Interviewer: The target is a bacterial protein with a domain of the barstar family, known for inhibiting barnase. Its sequence is: MKKEILIDGSKILDKTSLYTELNNKLMPNEDWKLGESLDAFNDLLYGGFGEINGNEPVRLIWKDFLRMKELFGHDFTLNFYHEKLKYPNSYNNNLIENSIKELNAGTGKTYFEIILEIIADHPNIELVAE

The starting design, a 75-residue minibinder, is: MRIIRDKEKALRILKRAFPDASFVKQIAKRDDVESIELEIEGNIVIATVKIKGQPPLTRKYINPDGINIEALIEQ

In silico complex, binder last:
């Protein structure tokens, strides 16, 4: 029987509540929390921590998933990059500015699309969009 | 493309770039890590870690947050 983990998209309203829900469902028994970063999310899907054990098959059931596309779409992603320009010692402004250019040109990836790519890179994880 | 083979430097870069990553936290605690190799191309970091008695482990960090990896290399 394949392990099932439920992500309740109806509780997700912004970036903070996204990572709150991910922590509540993927890290419920850990004494530390996943930070609000996509690389931390990616690392968790490799398994060995939280609710994903090693390379075990997992069905990741994501309720209200279509709304995630709208919520973490173009405007969200543009703002996400603009906020990073405020901290040029922490973030590479050249890379961030190029990402903004690609979004404005219609060729860039949204935050939602990056989440999808991350999940797709883990063949043990089956995304079930509901 | 840059390749970092100095274990202490490689670990420092990983800890500073990806402090929230569980794998980075775990390898920072171990005393049986034989080598860490980072392959850095643009914004992407590929880490290959050799732990005593285990096959090499490889992790790809695509760095969508845009952490300034180049600045960390130069420290």
């Amino acid at each position: 029987m394949k392990k099932e983990i439920l992500i309740d998209g109806s509780k997700i309203l912004d970036k903070t509540s996204l990572y709150t829900e991910l922590n509540n469902k993927l890290m419920p028994n850990e004494d530390w929390k996943l930070g609000e970063s996509l690389d931390a999310f990616n690392d968790l899907l490799y398994g060995g921590f939280g609710e994903i054990n090693g390379n075990e098959p997992v069905r990741l059931i994501w309720k209200d998933f279509l709304r995630m596309k709208e919520l973490f779409g173009h405007d969200f992603t543009l703002n996400f990059y603009h906020e990073k320009l405020k901290y040029p010692n922490s973030y590479n402004n050249n890379l961030i500015e190029n990402s903004i250019k690609e979004l404005n040109a219609g060729t860039g990836k949204t935050y939602f699309e990056i989440i999808l790519e991350i999940i797709a890179d883990h063949p043990n994880i089956e995304l079930v969009a509901e | 493309m840059r390749i970092i083979r100095d274990k202490e430097k490689a670990l420092r870069i990983l800890k500073r770039a990806f402090p929230d990553a569980s794998f980075v936290k775990q390898i920072a605690k171990r005393d049986d890590v034989e080598s860490i190799e980072l392959e850095i191309e643009g914004n992407i970091v590929i880490a290959t870690v050799k732990i005593k008695g285990q096959p090499p482990l490889t992790r790809k960090y695509i760095n969508p947050d845009g952490i300034n990896i180049e600045a960390l290399i130069e420290q």

What does the site look like?

Designer: One helical stretch of the target presents acidic D39 and D43 alongside L38, N42 and Y46. Other helices contribute F80, Y81, K84, L95, I96, I114, I118 and D121, and loops add W32, S37, F49 and S90 to N92. The binder meets them mainly through residues 18 to 25 and 59 to 68. All structures and binding changes here are computed, and no measurement confirms them.

Interviewer: The binder's loop residue F18 rests against the target's D39. After F18D, does binding go down?

Designer: No, it is predicted to stay about level. The aspartate sits near the target's like-charged D43, and binder D20 shifts toward W32 and L34. The phenylalanine's contact seems dispensable, but the starting design stays.

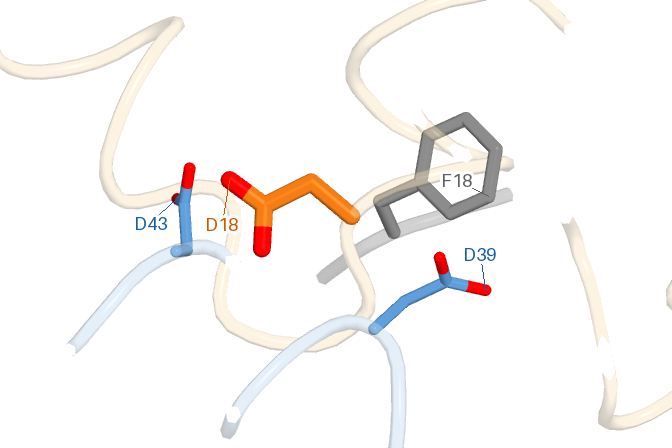
F18D near the target's D39 and D43, with the old side chain gray, the new one orange and target residues blue. Each close-up shows one of several predicted models, with close polar atoms joined by dashes; only those that persist from model to model count as bonds in the text.

Interviewer: Binder N43, in a loop, touches the target's L95, and Y61, on a strand, lies against D39 and D43. What do you predict for N43K with Y61W?

Designer: Complex formation is predicted to be disfavoured. No reliable pose emerges, so I cannot describe new contacts or blame either substitution alone.

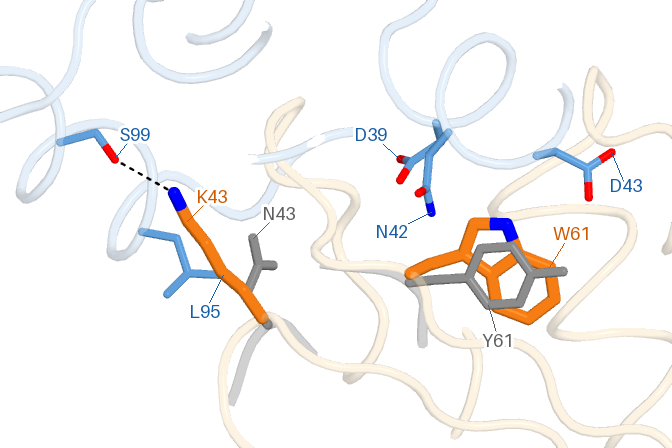
Y61W and N43K with the target's D39, N42, D43, L95 and S99.

Interviewer: On that strand, R59 forms a salt bridge with the target's D43 and leans on Y46. Is R59M an improvement?

Designer: No, a predicted regression, with no dependable placement of the binder. Methionine is long but uncharged, so it may suit this acidic surface less well.

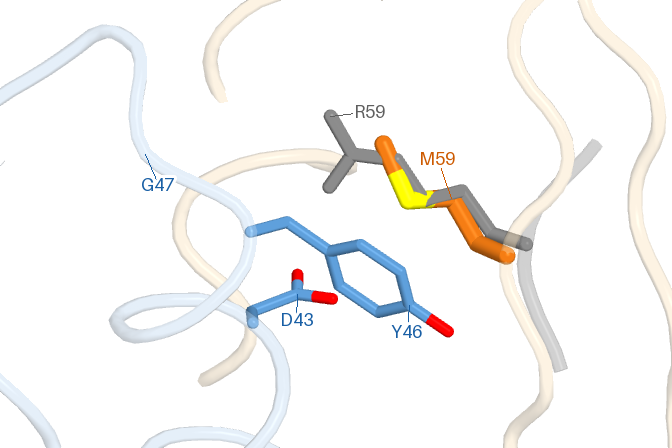
R59M beside the target's D43, Y46 and G47.

Interviewer: Binder loop residue D65 makes a salt bridge with the target's K84 but lies near acidic D39. Is D65E likely to strengthen binding?

Designer: No, the prediction is roughly neutral. Glutamate keeps the bridge, reaches S37 and F80, and hydrogen-bonds to the backbone of L38. Meanwhile binder Y61, I62 and N63 lose contacts with D39, which may cancel the gain. The starting design remains the best design so far.

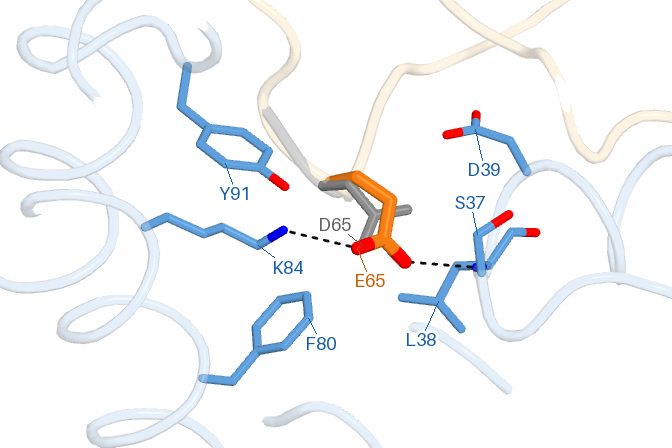
D65E among the target's S37, L38, D39, F80 and K84.

Interviewer: In the binder's earlier loop, D20 touches the target's G35 and A21 touches D43. Do D20H and A21S together lower binding?

Designer: Yes, predicted binding falls, and the model cannot settle on a pose. It does not show which substitution is responsible.

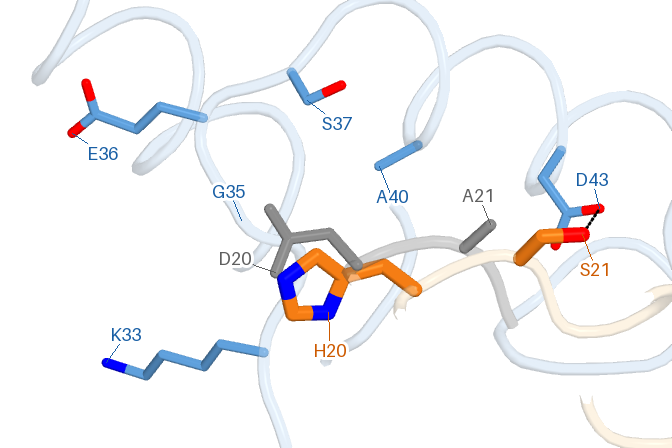
D20H and A21S near the target's G35, S37, A40 and D43.

Interviewer: The binder's helical K25 lies on the target's W32, and P64, in a loop, on L38 and I114. How does K25R with P64D affect complex formation?

Designer: The candidate is predicted to form the complex less readily, and its pose is uncertain. A carboxylate beside those hydrophobic residues is a plausible cost, though K25R could also contribute.

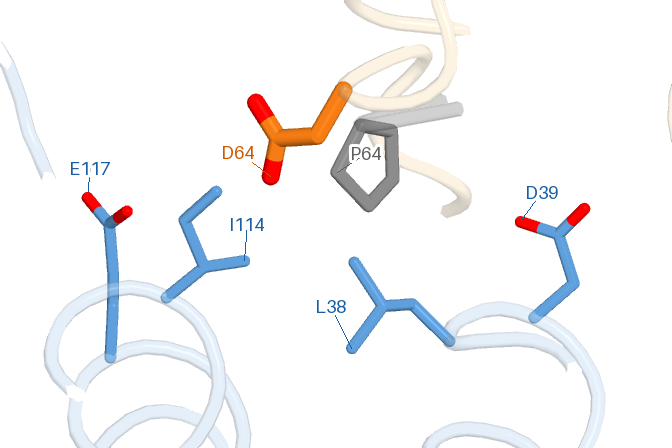
P64D with the target's L38, D39, I114 and E117.

Interviewer: Back to R59, with its contacts to the target's D43 and Y46. Does R59L improve binding?

Designer: No, the prediction is worse and gives no trustworthy pose. With both leucine and methionine falling short, I infer that hydrophobic bulk cannot replace arginine's charge or reach.

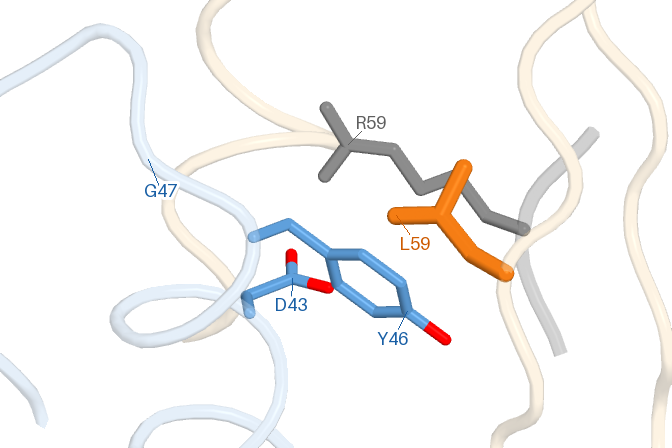
R59L next to the target's D43, Y46 and G47.

Interviewer: Binder loop residue N63 hydrogen-bonds through its backbone to the target's D39. Would N63L likely strengthen binding?

Designer: No, it is predicted to weaken it greatly, leaving no convincing pose. Leucine has the same backbone, so the contact does not explain this. Perhaps asparagine helps shape the loop.

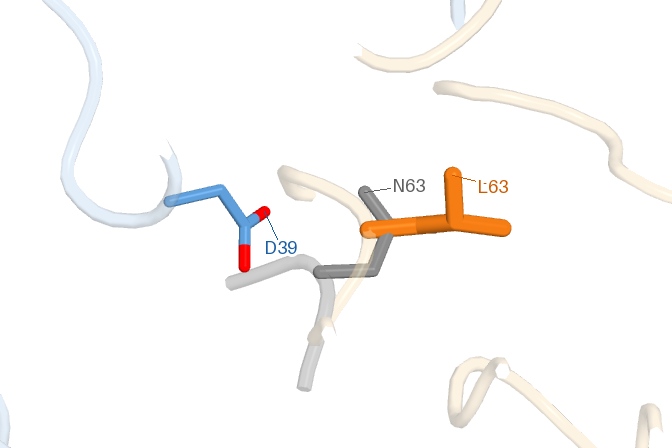
N63L, laid onto the earlier design's pose, beside the target's D39.

Interviewer: The binder's helical S22 touches the target's W32 and F49, with a backbone bond to D43. P64 still sits on L38 and I114. With S22H and P64A, does binding drop?

Designer: No, predicted binding rises, and this becomes the best design so far. H22 keeps serine's contacts, A64 touches only L38, and binder K60 gains a salt bridge to D121. Binder K25 leaves W32, while A21 loses its packing on D43 and R59 its bridge, so that bridge cannot be arginine's whole value. Histidine may fit the aromatics better, or alanine may relax the loop, but their effects are not separated.

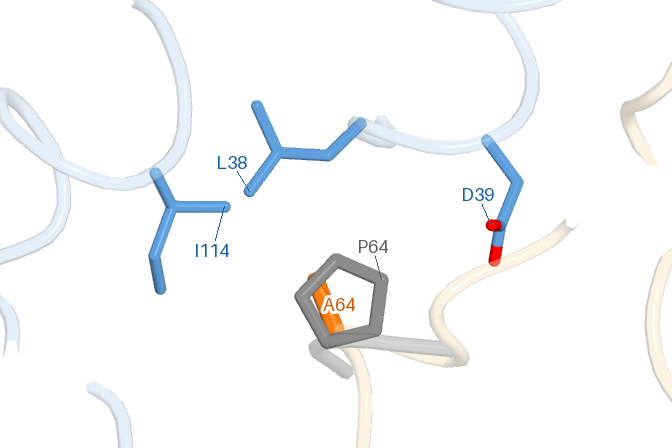
P64A with the target's L38, D39 and I114.

Interviewer: In this design, binder D65 still pairs with the target's K84, close to D39. What is your prediction for D65E here?

Designer: Complex formation is predicted to be favoured, so E65 is carried forward. It again reaches S37, F80 and the L38 backbone while holding K84. This time the only loss elsewhere is binder Y61's contact with D39, so the extra reach may come more cheaply.

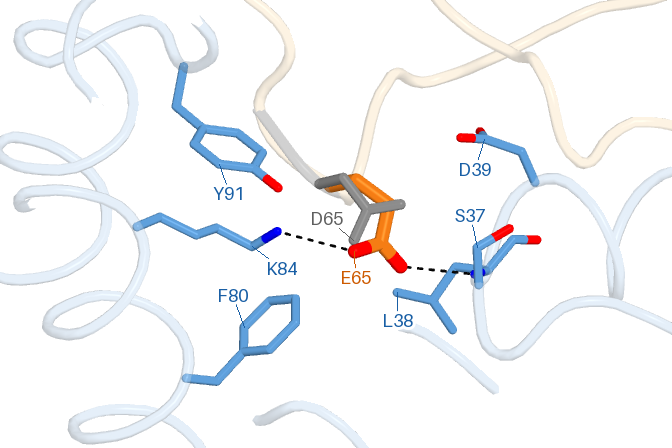
D65E alongside the target's S37, L38, D39, F80 and K84.

Interviewer: Binder Y61 now rests on the target's D43 and hydrogen-bonds to it. Is Y61L an improvement?

Designer: No, it is a predicted step back. Leucine only grazes N42. Binder N63 and A64 gain backbone bonds to D39, and A21 touches D43, but these apparently do not replace the tyrosine in this design.

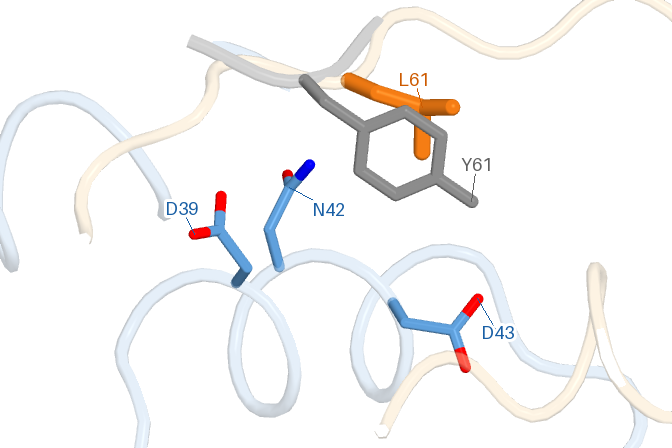
Y61L near the target's D39, N42 and D43.

Interviewer: Is Y61N, replacing the same contact with the target's D43, likely to strengthen binding?

Designer: No, it is expected to weaken it. Asparagine also just brushes N42, and binder D20 moves close to like-charged D39. Although polar, asparagine seems too short to reach D43.

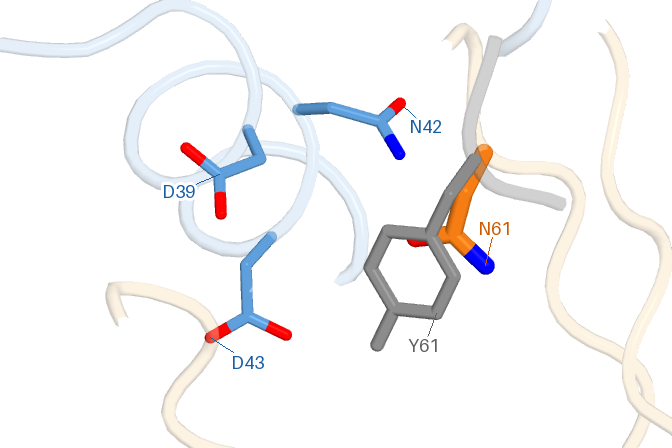
Y61N near the target's D39, N42 and D43.

Interviewer: Take Y61, on the target's D43, together with E65, which contacts S37, L38, F80 and K84. Do Y61R and E65W reduce binding?

Designer: Yes, predicted binding drops sharply. R61 forms salt bridges with D39 and D43, and W65 nestles among L38, F80, Y81, K84, Y111 and I114. Yet the K84 salt bridge goes, along with binder A64's contact with L38 and N68's backbone bond to S90. Tryptophan may displace the loop, though arginine could share the blame. Attractive new contacts can accompany a poorer design.

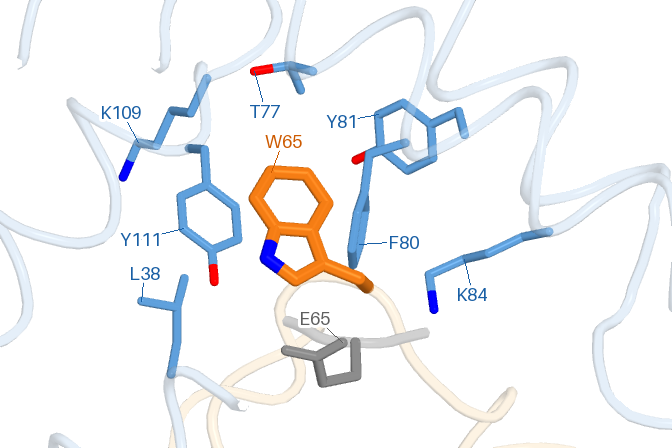
E65W among the target's L38, F80, Y81, K84 and Y111.

Interviewer: Binder A21 hardly reaches the target's D39 and D43, and loop residue G66 has a backbone bond with N92. Predict the outcome of A21L with G66I.

Designer: The complex is predicted to be favoured, making this the best design so far. L21 covers D39, A40 and D43. I66 keeps the N92 bond and settles against Y81, L95 and I96. Binder R59 regains its bridge, N63 and A64 bond to D39, and Y61 stops packing on D43. Both substitutions plausibly fill vacant space, but neither can claim the gain alone.

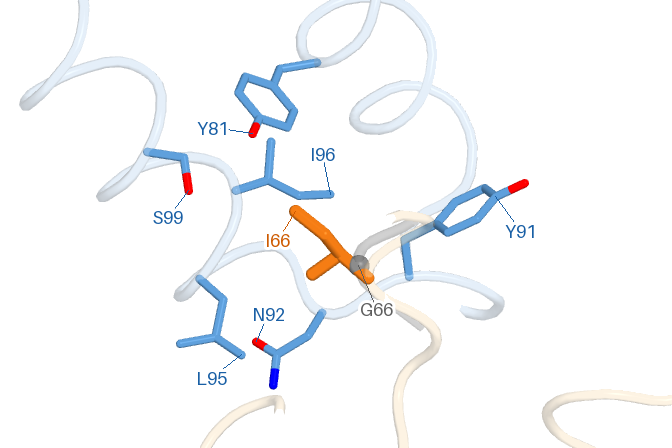
G66I against the target's Y81, N92, L95 and I96.

Interviewer: Binder Q54 sits in a loop with no lasting target contact. Does Q54K improve binding?

Designer: No, predicted binding is neither better nor worse, and glutamine stays. Lysine makes no lasting contact either, so its charge is probably too distant to matter.

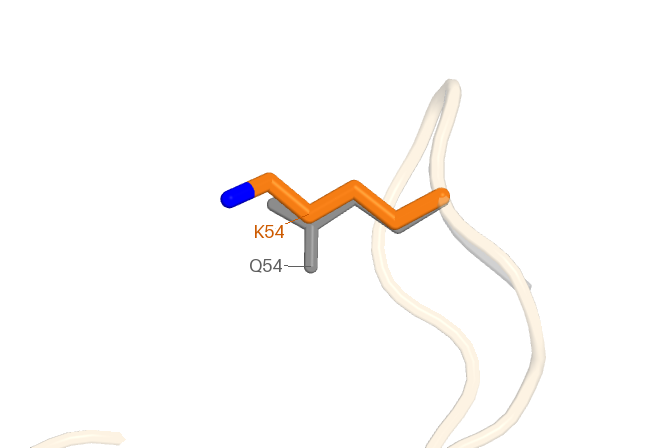
Q54K, with no target residue close enough to be drawn.

Interviewer: Binder L21 lies across the target's D39, A40 and D43. Is L21Y likely to strengthen binding?

Designer: No, weaker binding is predicted. Tyrosine hydrogen-bonds to D39 and N42, but binder F23 loses its backbone bond to D43. The larger ring may nudge the neighbouring helix out of position.

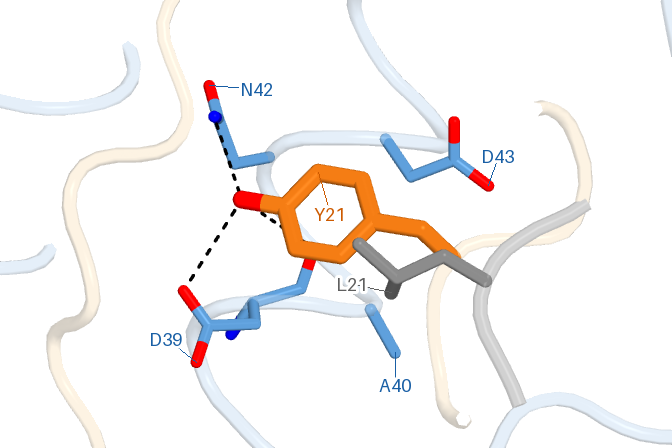
L21Y with the target's D39, A40, N42 and D43.

Interviewer: F23 makes that helical backbone bond to the target's D43. On the binder's strand, K60 bonds through its backbone to N42 and Y46 and pairs with D121. Does binding fall with F23L and K60F?

Designer: Yes, it is predicted to fall. The backbone bonds survive, but phenylalanine cannot form the D121 salt bridge. That is a plausible cause, although F23L could also disturb the binder's own packing.

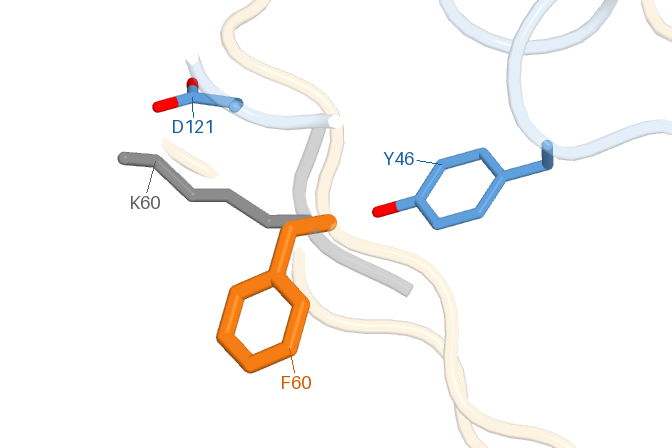
K60F beside the target's Y46 and D121.

Interviewer: In the best design so far, binder Y61 has just a hydrogen bond to the target's D43. What does Y61L do to complex formation here?

Designer: It is predicted to favour it, and L61 is kept. Leucine has no lasting target contact, and binder E65 ends up near like-charged D39, so the contacts do not explain the gain. The same substitution hurt before A21L and G66I. Perhaps L21 now covers D43, making tyrosine redundant or crowded.

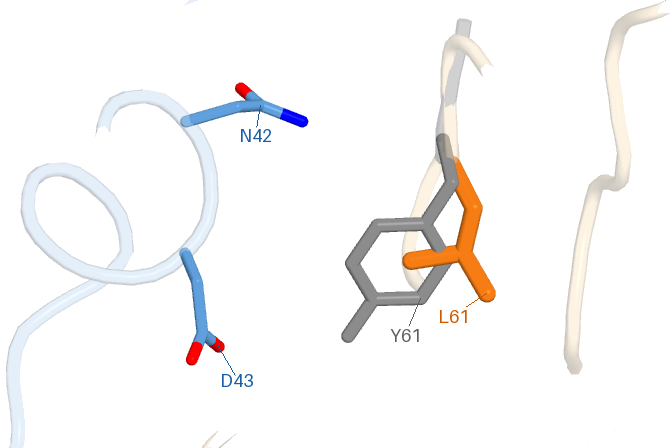
Y61L near the target's N42 and D43.

Interviewer: Which design is best overall?

Designer: That one, carrying A21L, S22H, Y61L, P64A, D65E and G66I. It is predicted to bind far better than the start, with a confidently modelled interface. Its sequence is: MRIIRDKEKALRILKRAFPDLHFVKQIAKRDDVESIELEIEGNIVIATVKIKGQPPLTRKLINAEIINIEALIEQ

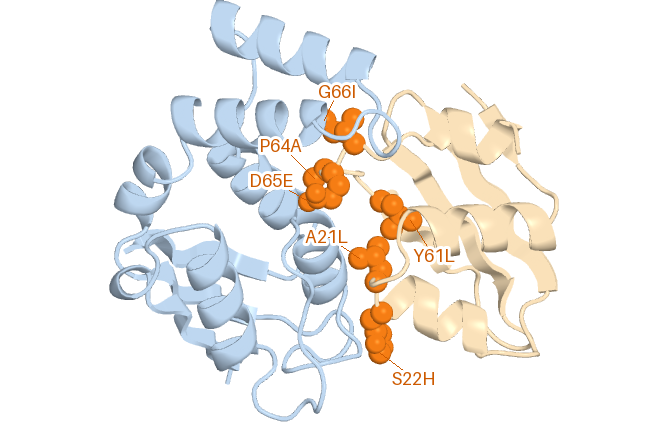
The whole final complex, with the target pale blue, the binder pale orange and side chains that differ from the start as orange spheres.

Interviewer: What does this target want from a binder?

Designer: The predictions favour backbone hydrogen bonds as a framework: binder residues 22 and 23 to the target's D43, 60 to N42 and Y46, 63 to 65 to D39, and 66 and 68 to N92 and S90.

Around that, they favour arginine at binder position 59 against Y46, asparagine at 63, and glutamate at 65 reaching K84. With less certainty, because these changed in pairs, they favour leucine at 21 over the acidic helix, histidine at 22 against W32 and F49, lysine at 60 for D121, alanine at 64 beside L38, and isoleucine at 66 against Y81, L95 and I96. Position 61 depends on its surroundings, with leucine preferred only once L21 and I66 are present.

They disfavour hydrophobic replacements at 59, leucine at 63 and tyrosine at 21, and possibly aspartate at 64 and tryptophan at 65. New side-chain contacts look most useful when the backbone bonds survive them.